Fitting a nanobody to an NAD-dependent epimerase/dehydratase

The chemical problem at this site is to cover oily side chains while also accommodating the charged and polar groups around them. The target, an NAD-dependent epimerase/dehydratase family protein from Campylobacterales, presents this mixture across helices and neighboring loops. All structures and effects on binding here are a structure prediction model's estimates, not measurements.

The target sequence is: MKYNNINFNKKTILITGGAGFIGSNLAFYFQKNFPESKVVVLDCFRSGETFSNGNLKSFGHFKNLLGFNGIIISGDINDKKLLKSLENNYKFDYIFHQAAISDTTAIEQDIMIKTNVNAYEDLLKIAIKHRANMIYASSAATYGDSDRFEVGFEKPNNVYGFSKVMMDNITYEYLKKDLPISIVGLKYFNVYGPKEFFKNKTASMVVQFGHQILKGLTPKLFEGSDKILRDFIYIEDIIQANIKACKPKKSGVYNVGTG

The starting nanobody is: QVQLQESGGGLVQAGGSLRLSCAASGSSVSTAFTTWYRQAPGKQREWVATMTPQGQGFYASSVEGRFTLSRDNAKNTVYLQMNSLKPEDTAVYYCNLFRGTSTYWGQGTQVTVSS

In silico complex, binder last:
């Protein structure tokens, strides 16, 4: 299914975090709908390294890209030499920046800021040089303790949510300039909600549905899986929003999913 | 019109203390993210610390435990108390105020820590 009337054939597309959940779904969207597009996936891939809380630092996995025919680059978005190589070896038309540390319980502030914020600005400079429209992952975690899920009412309560506020701030700083590109931040609502969004036992089903889509299979529903069905619809909304954001009416930061 | 005025910089010996002030006009610090950045010559701008609208502070690990944010809503001012200063803290310190879709910068204040 195509979500807009942009022809991405013969376009060069960078997807950072392309071995993750959202990034791999974007990669396969382009492969399925625009087989003449040049899709470049960048991911550091899962290594077994953990934060002090025991959670993995990266969730990118090669299985998420089984059947993907585009270019796969293993690397860290903090690697300045890698970013310079990407800048020199490609001419991007679109950059989907999905790479981030997304663990809302991680407390390592320096690596979170370096990965989520500083690397974003480096990629944004590449986007400007290439005249590539930037679509980046913001987060509903920016809202944190807020009872209003509107841009301007952010109350982050963890380092991850705060790092996404900083990315949004960088975006609005750049938008003061007369730029040759559009910049769109998408605040994803993952399992975040007032009463029913987050349950440990259902998180693995969302990964299973994403995995089935990556294999080119139709997702199978389970009895009592209405929360999983909402999460599946949510991933389709996220992909649609990313594709529509390639030609926005106005650059800025927007809610996606549940709002 | 929003304006930010940094003050409190200067020359201090290693181990000393300074308190930086970011006084805002035209926007309330109690509804904004107030961030301190620093930039040493020839280096990229570095995040130091941020006070959230709800009064929570986030700190870079290089300054955590040494620097403390506070806020005086009546004076519309955010403070950065810098203790146990090191030569590595030498930089121009900039205040940034961000609310909604609007971001603003002060002109910076120099901090020099002599060894």
């Amino acid at each position: 299914m195509k979500y807009n009337n942009i022809n991405f054939n013969k376009k060069t597309i960078l997807i950072t975090g392309g071995a993750g959940f959202i990034g791999s779904n974007l990669a396969f969207y382009f492969q399925k709908n625009f087989p003449e597009s040049k899709v470049v996936v960048l991911d550091c891939f899962r290594s077994g390294e953990t934060f002090s809380n025991g959670n993995l630092k990266s969730f990118g996995h090669f299985k998420n890209l089984l059947g993907f025919n585009g270019i796969i680059i293993s690397g860290d978005i903090n690697d300045k030499k890698l970013l310079k190589s990407l800048e020199n070896n490609y001419k991007f038309d679109y950059i989907f920046h999905q790479a981030a540390i997304s663990d809302t319980t991680a407390i390592e502030q320096d690596i979170m800021i370096k990965t989520n914020v500083n690397a974003y600005e480096d990629l944004l400079k590449i986007a400007i040089k290439h005249r590539a429209n930037m679509i980046y992952a913001s987060s509903a975690a920016t809202y944190g303790d807020s009872d209003r899920f509107e841009v301007g009412f952010e109350k982050p309560n963890n380092v991850y949510g705060f790092s996404k506020v900083m990315m949004d701030n960088i975006t609005y700083e750049y938008l003061k300039k007369d730029l040759p590109i559009s910049i769109v931040g998408l605040k994803y609502f993952n399992v975040y909600g007032p009463k029913e969004f987050f349950k440990n036992k259902t998180a693995s089903m969302v990964v299973q549905f994403g995995h089935q889509i990556l294999k080119g299979l139709t997702p199978k529903l389970f009895e009592g899986s209405d929360k999983i069905l909402r999460d599946f619809i949510y991933i389709e909304d996220i992909i649609q929003a990313n594709i529509k954001a390639c030609k926005p009416k106005k650059s800025g930061v927007y809610n996606v999913g549940t709002g | 019109q929003v304006q930010l005025q940094e003050s409190g910089g200067g020359l201090v010996q290693a181990g000393g203390s300074l308190r930086l002030s970011c006084a805002a006009s035209g926007s309330s610090v109690s509804t904004a993210f107030t961030t301190w950045y620093r930039q040493a010559p020839g280096k990229q701008r570095e995040w130091v610390a941020t006070m959230t609208p709800q009064g929570q502070g986030f700190y870079a690990s290089s300054v955590e435990g040494r620097f403390t944010l506070s806020r005086d809503n009546a004076k519309n001012t955010v403070y950065l108390q810098m203790n146990s200063l090191k030569p590595e803290d030498t930089a121009v310190y900039y205040c940034n105020l961000f609310r909604g879709t609007s971001t603003y910068w002060g002109q910076g204040t120099q901090v020099t820590v002599s060894s």

Residues are numbered sequentially along each chain, not by an antibody scheme. Each design is made from and compared with the template, the best design so far.

The first replacement is T103D in CDR3. The binder's threonine hydrogen-bonds to target N169, rests against E173 and bonds to K176 through its backbone. Should this design be a priority to make? No, predicted binding falls sharply, and no reliable pose emerges. Aspartate probably brings its negative charge too close to E173.

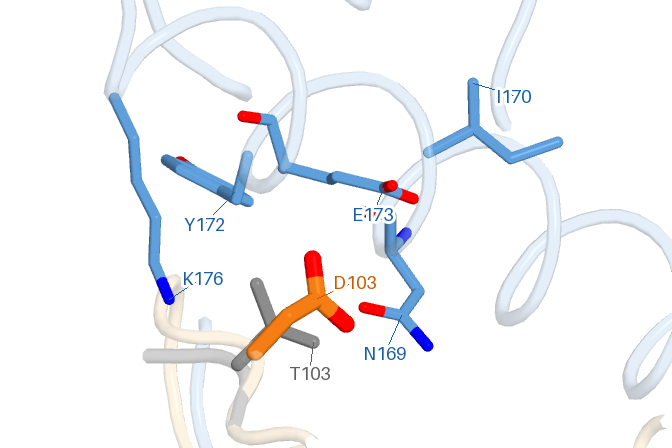
T103D is overlaid on the template's pose near target N169, E173 and K176, with the old side chain gray, the new one orange and target residues blue. Throughout, dashed lines are the polar contacts of just the one model drawn; the text goes by what most predictions agree on, which may be fewer bonds.

F98G and R99I come together in CDR3. Binder F98 lies against target V165, D168, N169 and Y172, while R99 has no steady partner. Is this design expected to bind more tightly or more loosely? Much more loosely, with its placement uncertain. Removing the ring plausibly leaves that helix surface uncovered, though the two replacements cannot be separated.

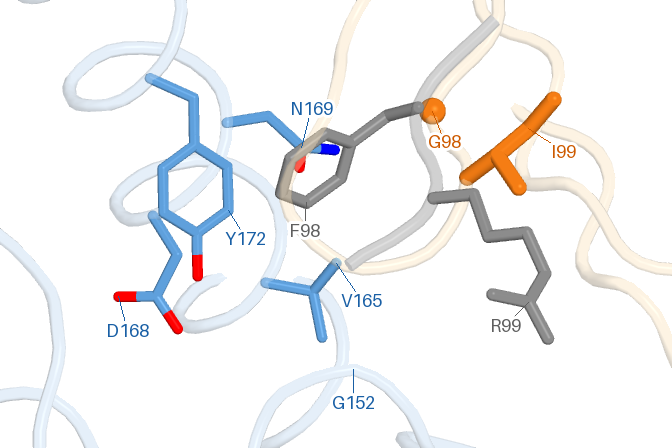
F98G and R99I are shown with target G152, V165, D168, N169 and Y172.

T101R replaces a CDR3 threonine that leans on target Y172. True or false: the design and the template bind about equally? False, the design is predicted to bind better. Arginine lies against target V151 and Y172 and hydrogen-bonds to Y172 and the backbone of V253. Its longer reach seems to outweigh a lost salt bridge between binder R45 and target E121. T101R enters the template.

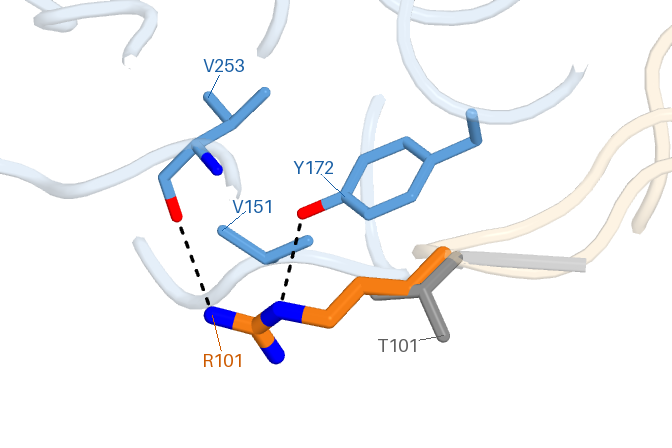
T101R is shown with target V151, Y172 and V253.

In CDR2, F58H changes a ring that sits against target N158, V159 and F162. Does it enhance affinity, reduce it or leave it alone? It greatly reduces predicted affinity, and the model cannot place the binder confidently. Histidine is smaller and more polar, probably a poor match for the valine and phenylalanine.

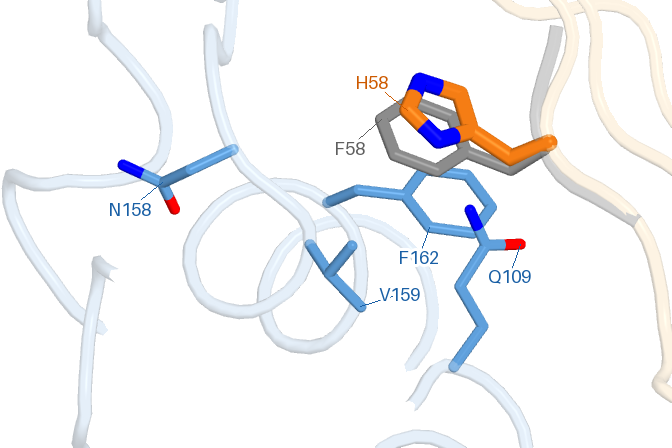
F58H is overlaid on the template's pose near target N158, V159 and F162.

Also in CDR2, Q54F replaces a glutamine that touches target K155 and hydrogen-bonds to the backbone of K155 and P156. Does this design deserve priority? No, computed binding drops steeply, leaving no dependable pose. A phenyl ring cannot make those hydrogen bonds, which likely explains the loss.

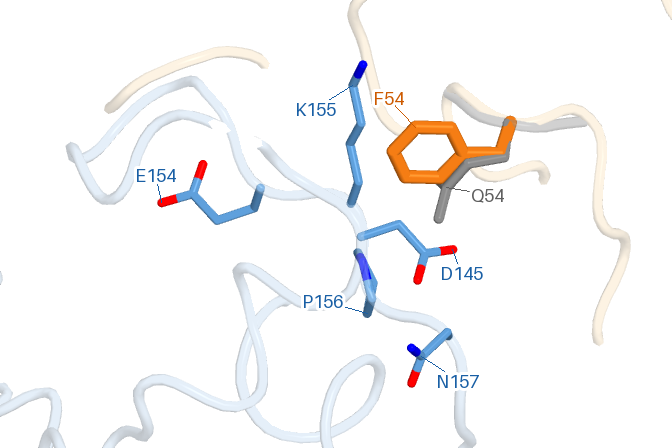
Q54F is overlaid on the template's pose near target D145, K155 and P156.

G100S adds a small side chain to CDR3, where the glycine only grazes target V151, G152 and Y172. Is the result a tighter or a looser binder? Looser, by prediction. Serine brushes the same residues, so the contacts do not explain the difference. The loop may need a backbone shape that glycine adopts more easily.

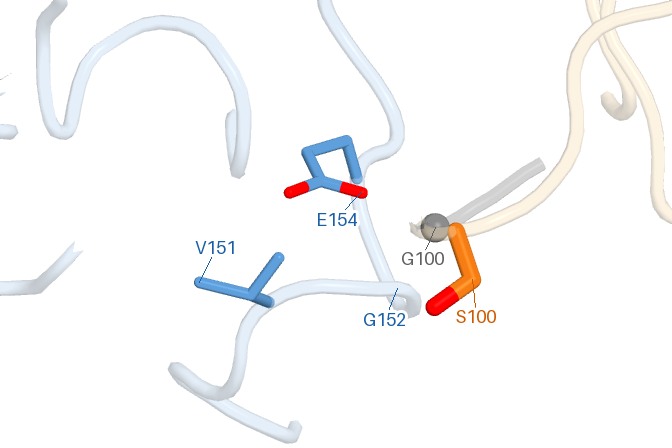
G100S is shown with target V151, G152 and E154.

G100F puts a large ring in place of that same lightly touching glycine. Is it true that binding stays about equal? No, modelled binding is far worse, and the pose is unresolved. Together with the serine result, this suggests little room for a side chain, or a need for glycine's flexibility.

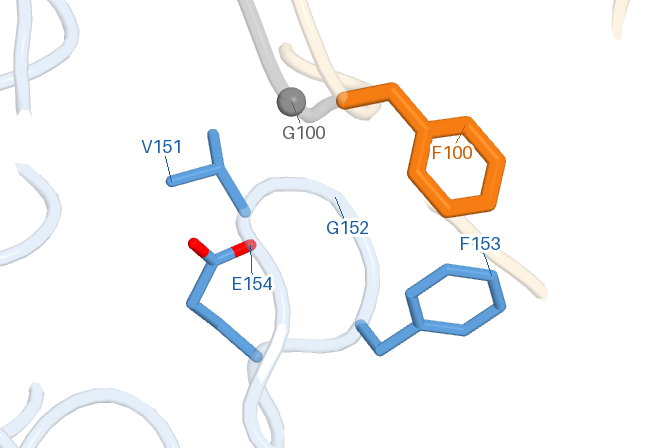
G100F is overlaid on the template's pose near target V151, G152, F153 and E154.

The next design pairs T50N in CDR2 with Y104F in CDR3. Binder T50 rests on target F162, and Y104 only skims K176. Is the pair affinity-enhancing, affinity-reducing or neutral? Strongly affinity-reducing in the prediction, with no trustworthy pose. Asparagine may suit the aromatic surface less than methyl-bearing threonine does, but losing the tyrosine hydroxyl could also matter.

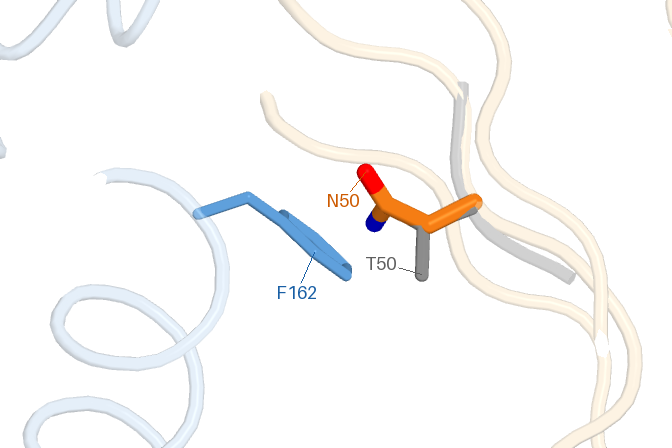
T50N is shown with target F162.

P53K in CDR2 accompanies R101L in CDR3. The proline makes slight contact with target E154, while the arginine touches V151 and Y172 and hydrogen-bonds to Y172 and the V253 backbone. Should this pair go ahead of the template? No, expected binding falls heavily, and no clear pose appears. Leucine cannot supply arginine's hydrogen bonds, and removing proline may loosen CDR2, so either could be responsible.

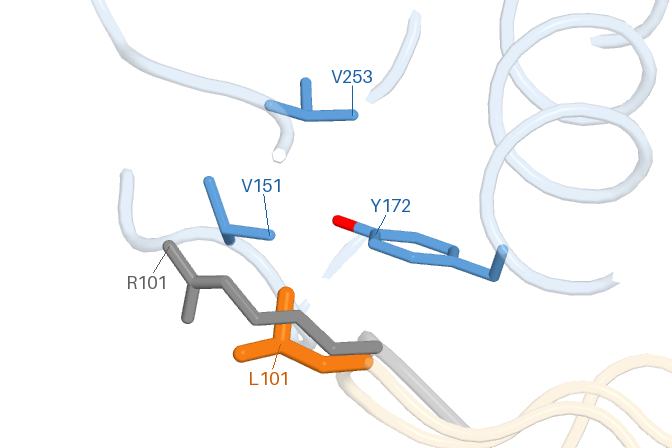
R101L is shown with target V151, Y172 and V253.

T50L alone replaces the threonine that meets target F162. Does the design bind more tightly or more loosely? The model expects much looser binding and finds no convincing placement. Leucine is oilier but also bigger, so space may matter more here than hydrophobicity. That reading also fits the design containing asparagine.

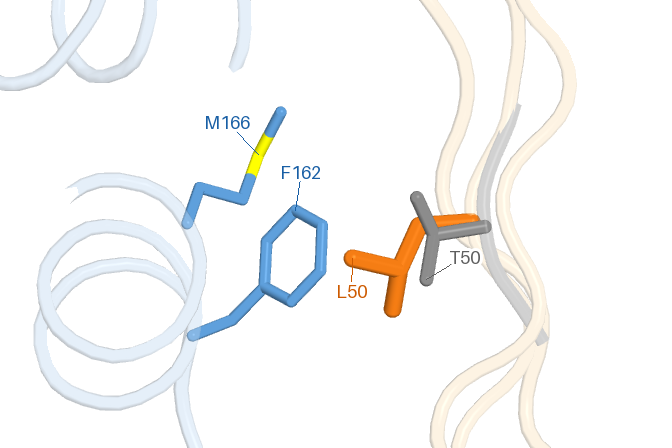
T50L is overlaid on the template's pose near target F162 and M166.

P53G removes the CDR2 proline that lightly meets target E154. True or false: affinity is about unchanged? False, predicted affinity is lower. Glycine makes no steady contact, and binder Q54 loses its hydrogen bond to the backbone of target P156. Proline probably helps by holding its neighbor in position.

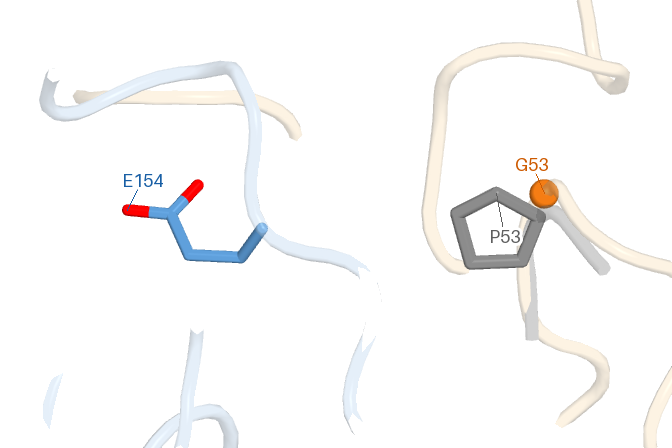
P53G is shown with target E154.

F98T and R99T replace the ring covering target V165, D168, N169 and Y172 and the arginine with no regular contact. How should their effect on affinity be classed? As a large computed reduction, with the binder's position left in doubt. Threonine likely covers too little of the helix, although R99T may contribute.

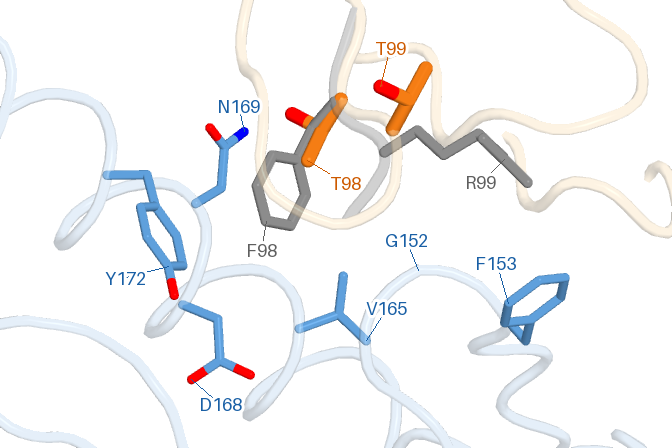
F98T and R99T are overlaid on the template's pose near target G152, V165, N169 and Y172.

G100S now appears with T103L. The glycine grazes target V151, G152 and Y172, while the threonine hydrogen-bonds to N169, touches E173 and makes a backbone bond to K176. Is this combination worth prioritizing? No, predicted binding falls a long way, without a settled pose. G100S alone costs less, suggesting that leucine adds harm by putting a bulkier group with no hydroxyl among polar residues.

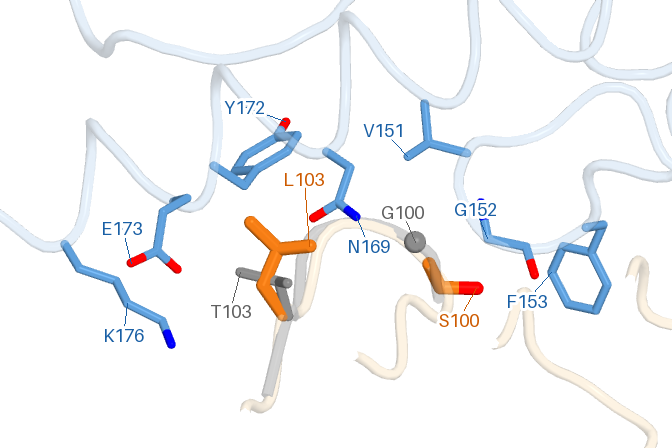
G100S and T103L are overlaid on the template's pose near target V151, G152, N169, E173 and K176.

F98K changes only the ring lying on target V165, D168, N169 and Y172. Is this binder tighter or looser than the template? Far looser, according to the model, which offers no reliable pose. Lysine might pair with D168, but apparently cannot stand in for a broad nonpolar face. With R99 untouched, this design shows that replacing F98 can be enough to cause the loss.

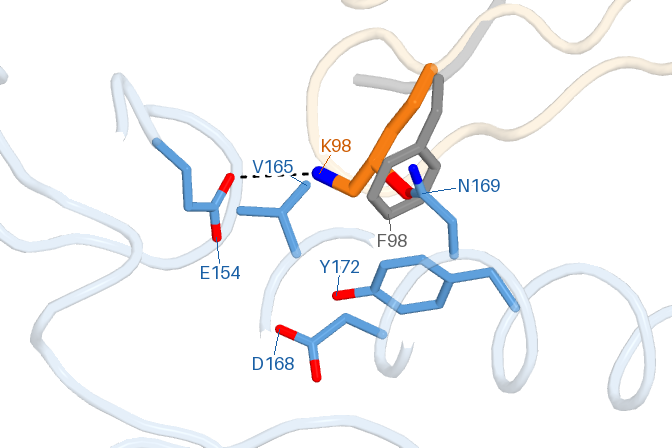
F98K is shown with target V165, D168, N169 and Y172.

N96Y enlarges a CDR3 residue that hydrogen-bonds to target N169. Is it true that the two designs bind about equally? No, this one is predicted to bind far better. Tyrosine both lies against and hydrogen-bonds to target N169 and E173, so a ring tipped with a hydroxyl seems well suited to spanning this helix.

The surrounding contacts shift too. Binder R99 now touches target G152, and T103 gains hydrogen bonds to E173 and K176. Meanwhile binder F98 leaves D168 and Y172, and R101 leaves V151. N96Y joins T101R in the template.

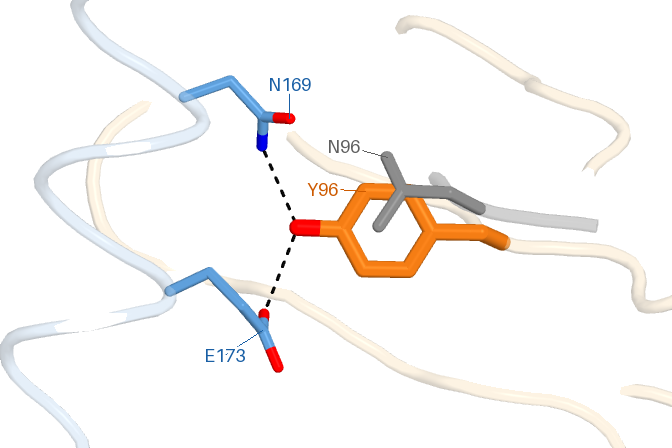
N96Y is shown with target N169 and E173.

Q56K in CDR2 comes with T103S in CDR3. The glutamine skims target P156 and N157. The threonine now hydrogen-bonds to E173 and K176, also meeting K176 through its backbone and by close packing. Does the pair enhance affinity, reduce it or have no effect? It enhances predicted affinity. Lysine settles against N157, while serine keeps the hydroxyl's bonds to E173 and K176 but gives up the other K176 contacts. Better coverage of N157 or less crowding at the helix could explain the gain, but neither replacement is tested alone. Both are kept.

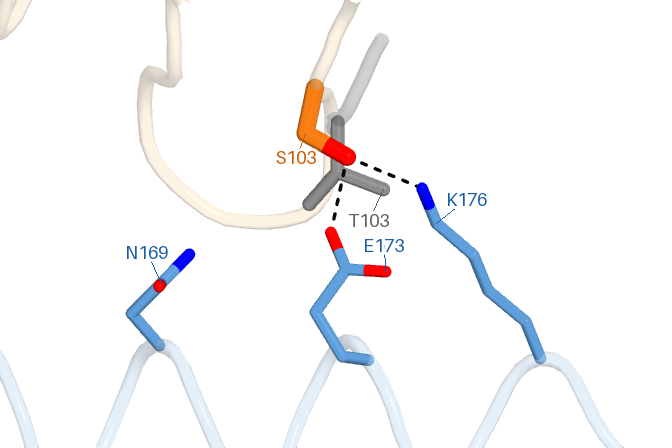
T103S is shown with target N169, E173 and K176.

The best design overall carries Q56K, N96Y, T101R and T103S. It has a confidently modelled interface and is predicted to bind far better than the start.

Its sequence is: QVQLQESGGGLVQAGGSLRLSCAASGSSVSTAFTTWYRQAPGKQREWVATMTPQGKGFYASSVEGRFTLSRDNAKNTVYLQMNSLKPEDTAVYYCYLFRGRSSYWGQGTQVTVSS

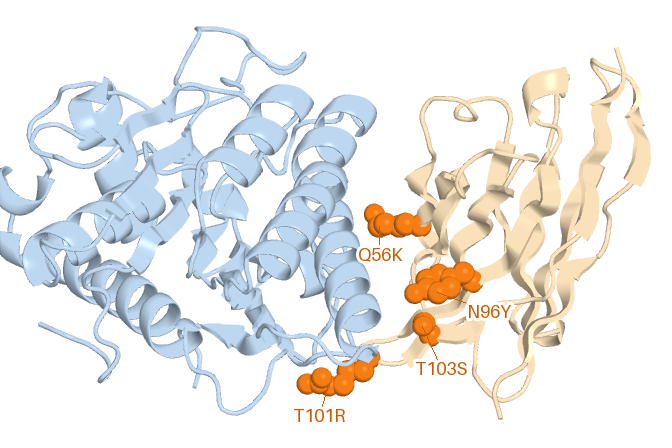
The final complex shows the target in pale blue and the binder in pale orange, with side chains that differ from the start as orange spheres.

For this target, the predictions favor aromatic cover for the nonpolar patches: binder F58 against target V159 and F162, and F98 against V165. Binder F33 and W47 add to that cover, though neither is varied, and compact T50 fits beside target F162. The polar helix surface favors tyrosine at binder position 96 and a small hydroxyl-bearing residue at 103, both reaching target E173. Arginine is preferred to threonine at 101, against target Y172, although it ends up near the like charge of K250.

Along the target's loop, the predictions favor binder Q54 for backbone hydrogen bonds, supported by P53, and accept K56 against N157. They argue against replacing F58 or F98 with smaller or more polar residues, adding bulk at 50, giving G100 a side chain, or putting an acidic or large oily group at 103.